The target was a helix-turn-helix transcriptional regulator from a Candidatus Fermentithermobacillaceae bacterium.

Target sequence: MNRFSPSRLRTALQKSGMNQAELAGKMGVSRAALSRILRGLRSPNSRFIAALKRGFPNLPMEYFFEIRPPKEERPGRK

Starting antibody Fv, numbered sequentially along each chain: VH: EVQLVESGGGLVQPGGSLRLSCAASEFTFSSYDMSWVRQAPGKGLEWVSVIFKDGFPLYADSVKGRFTISRDSSKNTLYLQMNSLRAEDTAVYYCARDTFFNPLDYWGQGTLVTVSS VL: DIQMTQPPSPLFASVGDRVTITCRASQSIYKSLAWYQQKPGKAPKLLIYKASNLHSGVPSRFSGSGSETEFTLTISSLQPDDFATYYCQQQNFFYYTFGQGTKVEIK

In silico complex, binder last:
Amino acid sequence: MNRFSPSRLRTALQKSGMNQAELAGKMGVSRAALSRILRGLRSPNSRFIAALKRGFPNLPMEYFFEIRPPKEERPGRK
Amino acid sequence: EVQLVESGGGLVQPGGSLRLSCAASEFTFSSYDMSWVRQAPGKGLEWVSVIFKDGFPLYADSVKGRFTISRDSSKNTLYLQMNSLRAEDTAVYYCARDTFFNPLDYWGQGTLVTVSS
Amino acid sequence: DIQMTQPPSPLFASVGDRVTITCRASQSIYKSLAWYQQKPGKAPKLLIYKASNLHSGVPSRFSGSGSETEFTLTISSLQPDDFATYYCQQQNFFYYTFGQGTKVEIK
Repeated sequence: MNRFSPSRLRTALQKSGMNQAELAGKMGVSRAALSRILRGLRSPNSRFIAALKRGFPNLPMEYFFEIRPPKEERPGRK
Repeated sequence: EVQLVESGGGLVQPGGSLRLSCAASEFTFSSYDMSWVRQAPGKGLEWVSVIFKDGFPLYADSVKGRFTISRDSSKNTLYLQMNSLRAEDTAVYYCARDTFFNPLDYWGQGTLVTVSS
Repeated sequence: DIQMTQPPSPLFASVGDRVTITCRASQSIYKSLAWYQQKPGKAPKLLIYKASNLHSGVPSRFSGSGSETEFTLTISSLQPDDFATYYCQQQNFFYYTFGQGTKVEIK
């Protein structure tokens, strides 16, 4: 199951040279929402995920999600 | 100091395959993104591919689908598998370390790939 | 993709000259630009990152400026060691694009 990665979003922001306010403006999202998602305090909704394309038009969307290997076991998984 | 040593270049026919290696030392390999950059004889620099420290790869459009970048942190080695080679892939191939602030801050000396009949 | 345009090569100059090399991006890259120096038979060396920051060990006669789409590398007083080819490279995204290079040759 693929999960959104705040750390990959932080890396993309850092490599772009934008600050959070600039990225929020480019994405069309509030600075507060971006800050919480960057810190992992809030999961992105579908509008935020769609907005990532405006912020980073040259990145494949898959970059922002962890690709999990086929799972054998984790505690509590069956 | 950071050392990057490329190997595996040579002469190959169009349609052939070649695997390049880049041996890294004197830094924590697993903490850095790594890129391949090529330079055709007498021409400028062309970025080929990057692999992030978490293993996520990106490719230039000119090589997408034909080249595969990979890394093995247990061997401190970066790889480039090149398939379906064309004459326009002829170049010196450099590996380079990518950093948070200083992109491509250290380069190897390169390895020559020649694709010709 | 973002195209990076440098002036035609070669650029002729004499030791002691102030040399200015420009680089234009086809769309805004903010300040995400690097400059590299390359001599024949050698790998490129990083000079400037994020448009204006001098990489460790680079002589202070090198400086960079600019933002958005227009960038400049300046050599304040050209030295014999500075005859080389200079490439700009955009850092804005993970897809790096280089300019075609500007060769600085002795006048």

All structures and binding changes here were computational predictions, not laboratory observations.

The first mutant paired heavy D54W with light K50A, and was predicted to be a worse binder. Heavy Asp54 had formed a salt bridge with target Arg8, while light Lys50 only grazed target Gln14, Lys15 and Gly17. The mutant gave no reliable pose. Trading a charge partner for a bulky, neutral ring was a plausible cost, but the starting design remained the parent sequence.

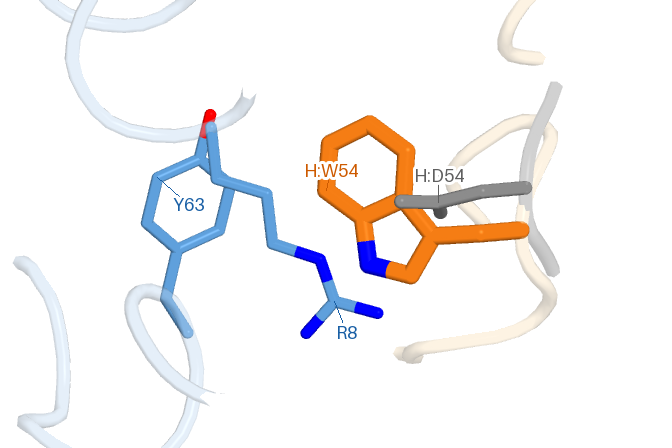
Heavy D54W near target Arg8 and Tyr63, with the old side chain in gray, the new one in orange and target residues in blue. Dashes in these pictures mark polar contacts in a single prediction; the text follows the consensus of the predictions, so the two can differ.

With the parent sequence as the baseline, light K50R plus light N92D lowered predicted affinity. Both original residues had sat at the fringe of the interface, with light Asn92 just brushing target Ser16. Again the model could not settle on a pose, and such faint contacts did little to explain the loss.

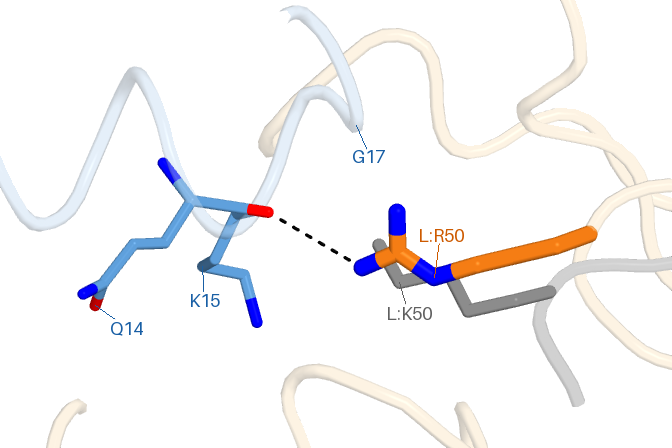
Light K50R beside target Gln14, Lys15 and Gly17.

Here's what light S32R and light Y95L did to this binder: they raised its predicted affinity. In CDR-L1, Ser32 had hydrogen-bonded to the backbone of target Ser16, whereas the longer arginine lay against target Gly17. In CDR-L3, leucine kept only a trace of the tyrosine's contact with target Asn58. Glycine leaves the backbone accessible, which may have suited arginine's reach, though neither edit was tested alone. Both entered the parent sequence.

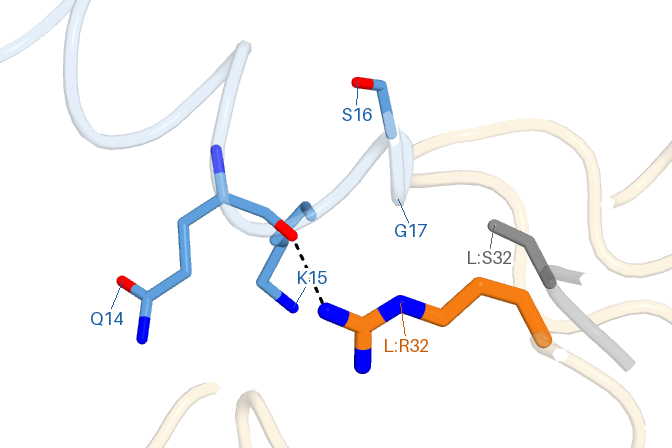
Light S32R among target Gln14, Lys15, Ser16 and Gly17.

The mutant with heavy L58I and heavy F100Q showed essentially no change in computed affinity. Heavy Ile58 held on to target Pro60 but lost Leu59. In CDR-H3, Gln100 still rested against target Gln14 and Lys15, giving up the phenylalanine's contact with Thr11. That patch apparently did not require an aromatic ring. Neither edit was kept.

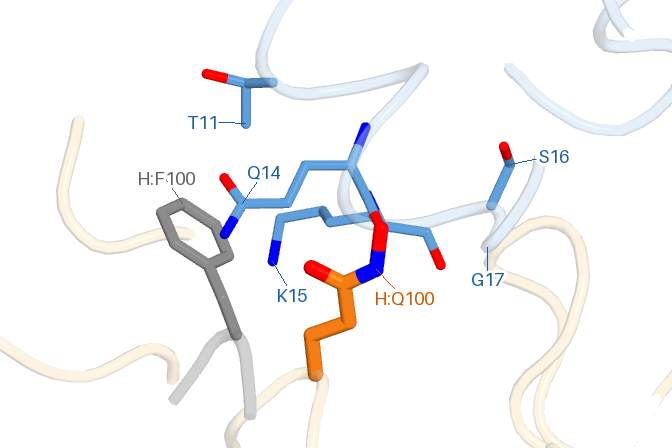
Heavy F100Q with target Thr11, Gln14, Lys15, Ser16 and Gly17.

Heavy D54G with light F94Q made what was predicted to be a far worse binder, and was dropped. Heavy Asp54 had paired with target Arg8, albeit near the like charge of target Glu66, and light Phe94 had leaned on target Leu59. No dependable pose emerged. Removing a salt bridge and putting a polar amide at a hydrophobic contact could each have hurt.

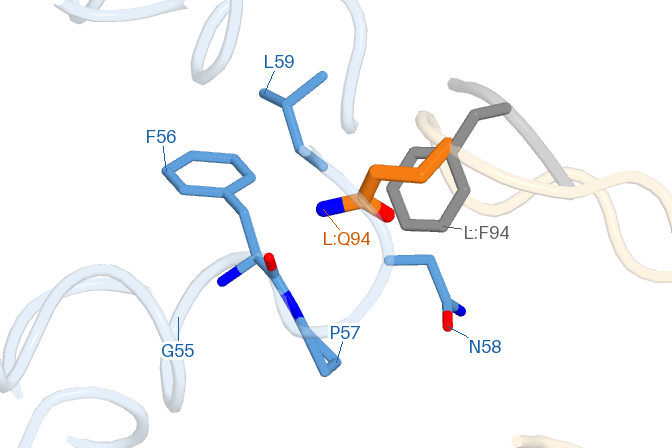
Light F94Q near target Gly55, Phe56, Pro57, Asn58 and Leu59.

Relative to the parent sequence, heavy F100I plus light N92S raised predicted affinity sharply. Heavy Ile100 touched only target Gln14, less than the phenylalanine had covered. But where light Asn92 had made no stable contact, serine hydrogen-bonded to the backbone of target Ser16, and their main chains bonded too.

Light Arg32 also gained a hydrogen bond to the backbone of target Lys15, light Tyr96 bonded to that lysine, and heavy Phe56 reached target Arg8. Heavy Asp33 lost its salt bridge to Lys15. The smaller side chains may have let the loops settle closer, and both were carried forward.

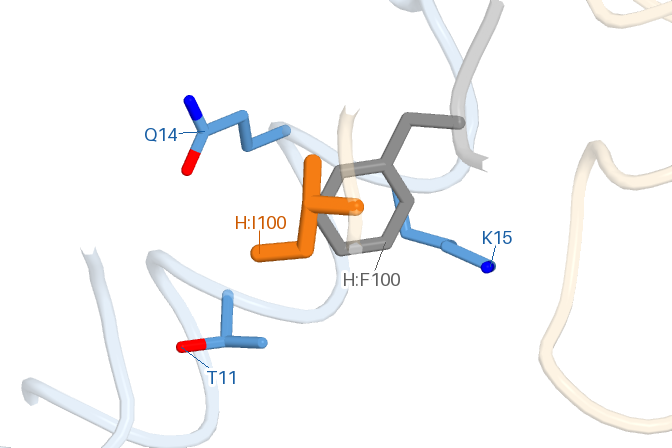
Heavy F100I beside target Thr11, Gln14 and Lys15.

Here's what heavy F56W and heavy P103W did: they cut predicted affinity steeply. Heavy Trp56 added target Pro60 to the existing contacts with Arg8, Glu62 and Tyr63, while heavy Trp103 lost the proline's slight touch on target Lys15. The whole pose shifted. Lys15 swapped its salt bridge from heavy Asp98 to Asp33 and lost its backbone bond to light Arg32, and light Tyr30 left target Met18. The added bulk may have unseated the binder despite some new contacts, and the pair was discarded.

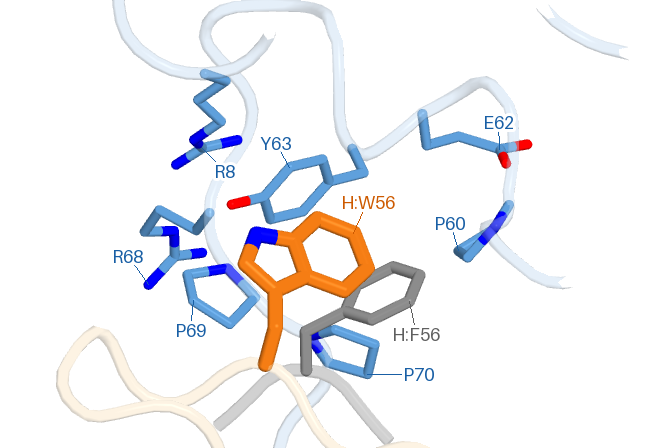
Heavy F56W with target Arg8, Pro60, Glu62, Tyr63, Arg68, Pro69 and Pro70.

The mutant carrying heavy F52Y and heavy N102S registered a gain in predicted affinity. In CDR-H2, Phe52 had rested on target Tyr63, and tyrosine, longer by a hydroxyl, reached target Lys15 as well. Heavy position 102 made no lasting contact either way.

Heavy Asp33 took over the Lys15 salt bridge from Asp98, and heavy Ile100 also met that lysine. Light Ser92 exchanged its main-chain bond with target Ser16 for close packing, and heavy Phe56 left target Arg8. A better enclosure of Lys15 was a likely explanation, though an indirect effect of Ser102 remained possible. Both edits joined the parent sequence.

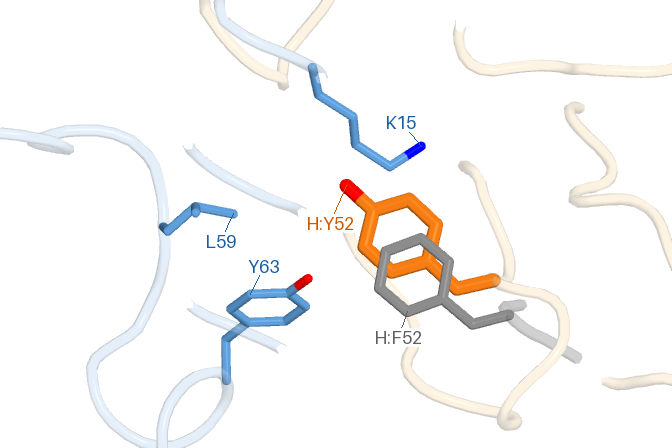
Heavy F52Y among target Lys15, Leu59 and Tyr63.

Heavy D54N with heavy F56V was probably a neutral change, by the model's estimate. Heavy Asn54 gave up the salt bridge but stayed against target Arg8 and hydrogen-bonded to the backbone of target Tyr63. Heavy Val56 retained target Glu62 and Tyr63 but lost Pro60, and neighboring contacts reshuffled. The new hydrogen bond may have offset the losses. The parent sequence stayed as it was.

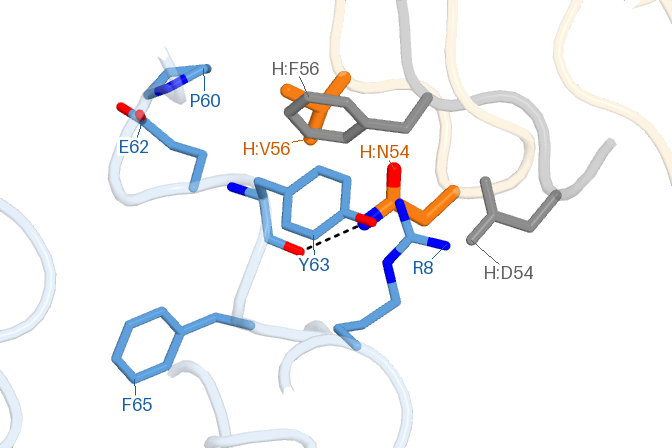
Heavy F56V and D54N with target Arg8, Pro60, Glu62, Tyr63 and Phe65.

Against the same baseline, heavy F56V plus light S92T greatly lowered predicted affinity, and no trustworthy pose was found. The edits thinned the cover over target Pro60, Glu62 and Tyr63 and added a methyl group where light Ser92 had fitted against target Ser16. Since the valine had been tolerated alongside heavy Asn54, either the threonine was costly or the valine needed that partner.

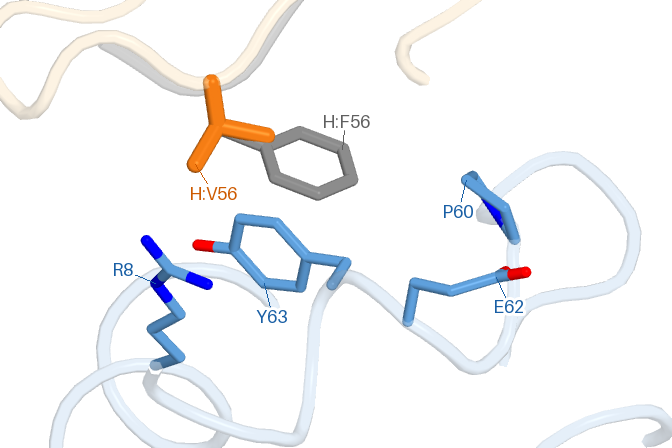
Heavy F56V laid onto the parent sequence's pose, near target Arg8, Pro60, Glu62 and Tyr63.

Here's what heavy Y52M and heavy F56V did together: they caused a large drop in predicted affinity. Heavy Met52 kept target Tyr63 but lost Lys15, and heavy Val56 merely skimmed target Arg8, Tyr63 and Ile67. The salt bridge from heavy Asp33 disappeared, as did light Phe93's backbone bond to target Asn58. New hydrogen bonds from light Ser92 and Tyr96 did not make up the difference. Removing both rings may have left CDR-H2 too little surface, and the mutant was set aside.

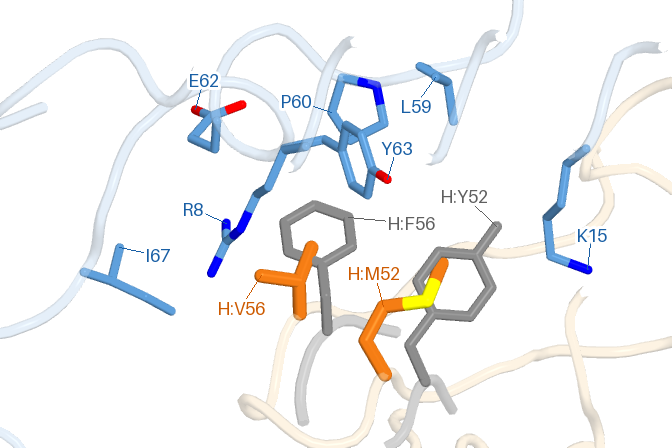
Heavy F56V and Y52M with target Arg8, Lys15, Leu59, Pro60, Glu62, Tyr63 and Ile67.

The mutant combining heavy F29I and light S92T came out with a loss in predicted affinity and was not kept. Heavy position 29 had no consistent target contact before or after. Light Thr92 still pressed against target Ser16 but no longer hydrogen-bonded to its backbone. Threonine's methyl may have turned the hydroxyl away, which would fit both mutants containing it, although the heavy edit could have affected its own loop's shape.

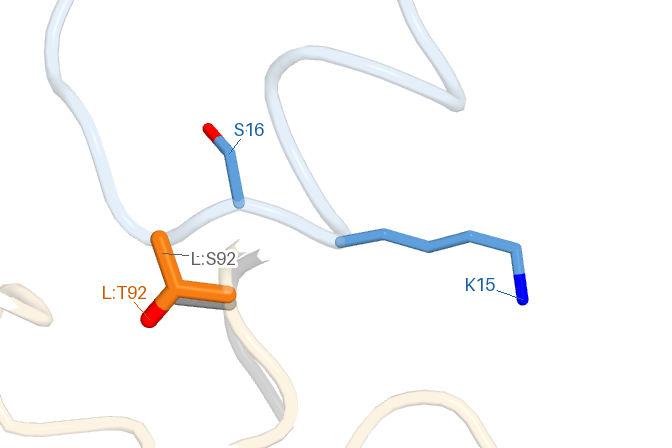
Light S92T beside target Lys15 and Ser16.

Heavy Y52L with light F94L was computed to be a worse binder. Like methionine, leucine at heavy 52 kept target Tyr63 and lost Lys15. Light Phe94 had nestled among target Ala12, Lys15, Ser16, Phe56 and Leu59, but leucine retained only Lys15 and Leu59 while picking up Tyr63. Light Phe93's bond to target Asn58 also went, though heavy Asp98 regained its salt bridge to Lys15. Flat rings seemed to fill these spaces better, and the parent sequence kept both.

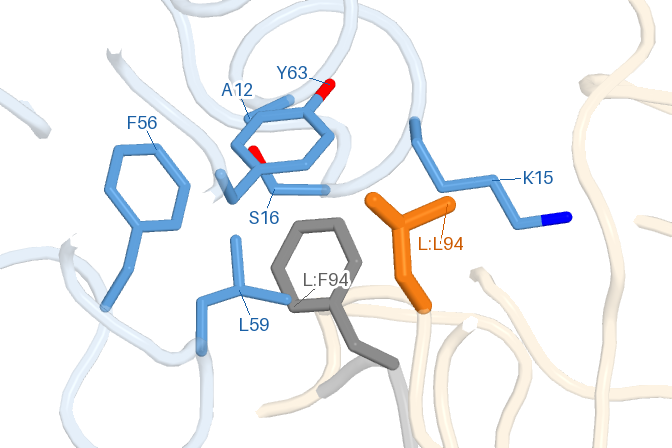
Light F94L among target Ala12, Lys15, Ser16, Phe56, Leu59 and Tyr63.

Compared with the parent sequence, heavy F101T plus light L95T left predicted affinity at about baseline. Heavy Phe101 had only brushed target Gln14, so there was little to lose. Light Thr95 replaced the leucine's packing against target Asn58 with a hydrogen bond, while light Arg32 lost its bond to the backbone of target Gln14. It looked like an even trade, and neither edit was adopted.

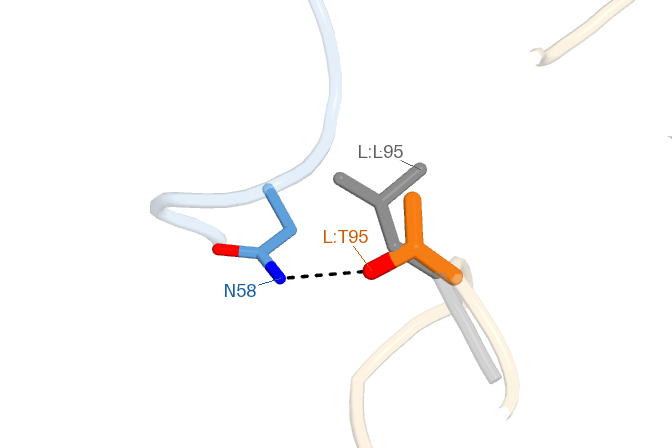
Light L95T next to target Asn58.

Here's what light I29L and light Y30R did to this binder: they lowered predicted affinity severely. Light Leu29 lost a marginal touch on target Ser16. Light Tyr30 had spread across target Gly17, Met18 and Glu22, and arginine replaced all that with a salt bridge to Glu22. Light Arg32 also lost its hold on target Gln14 and Gly17, and light Ser92 its bond to the Ser16 backbone. The charge pair apparently could not compensate for loosening these loops, so the edits were rejected.

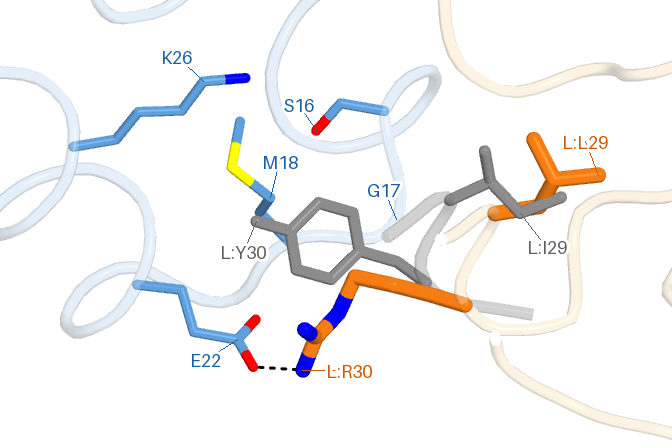
Light Y30R and I29L with target Ser16, Gly17, Met18, Glu22 and Lys26.

The best design therefore carried heavy F52Y, F100I and N102S with light S32R, N92S and Y95L. It had a confidently modelled interface and was predicted to bind far better than the start.

Final sequence: VH: EVQLVESGGGLVQPGGSLRLSCAASEFTFSSYDMSWVRQAPGKGLEWVSVIYKDGFPLYADSVKGRFTISRDSSKNTLYLQMNSLRAEDTAVYYCARDTIFSPLDYWGQGTLVTVSS VL: DIQMTQPPSPLFASVGDRVTITCRASQSIYKRLAWYQQKPGKAPKLLIYKASNLHSGVPSRFSGSGSETEFTLTISSLQPDDFATYYCQQQSFFLYTFGQGTKVEIK

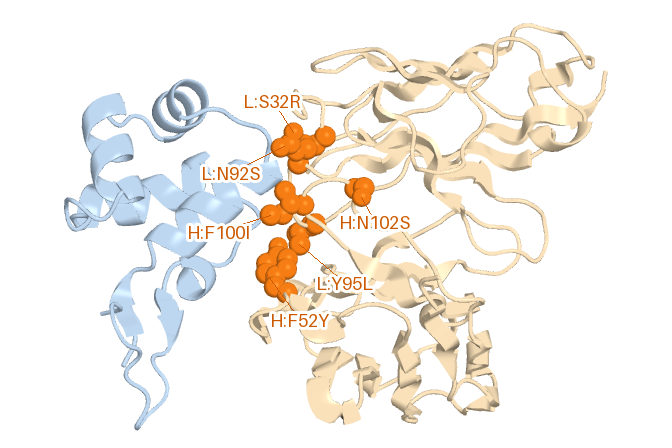
The final complex, with the target in pale blue, the binder in pale orange and side chains that differ from the start as orange spheres.

For this target, the predictions favored a close grip on the stretch from Gln14 to Met18, where a helix ends in a loop. Light Arg32 and a small serine at light 92 supplied hydrogen bonds to its backbone, with light Tyr30 lying across the loop. Target Lys15 was best served by an acidic partner, heavy Asp33, and by packing from heavy Tyr52 and Ile100.

They also favored aromatic rings on the hydrophobic surface: light Phe94 against target Ala12, Phe56 and Leu59, and heavy Tyr52 and Phe56 around target Tyr63. Heavy 54 suited aspartate opposite target Arg8, with asparagine tolerated alongside heavy Val56. Heavy 58, heavy 101 and light 95 appeared more forgiving.

Because edits came in pairs, the warnings were tentative. The predictions argued against tryptophans at heavy 54, 56 and 103, glycine at heavy 54, threonine at light 92, and giving up the rings at heavy 52, light 30 or light 94, even in exchange for a salt bridge.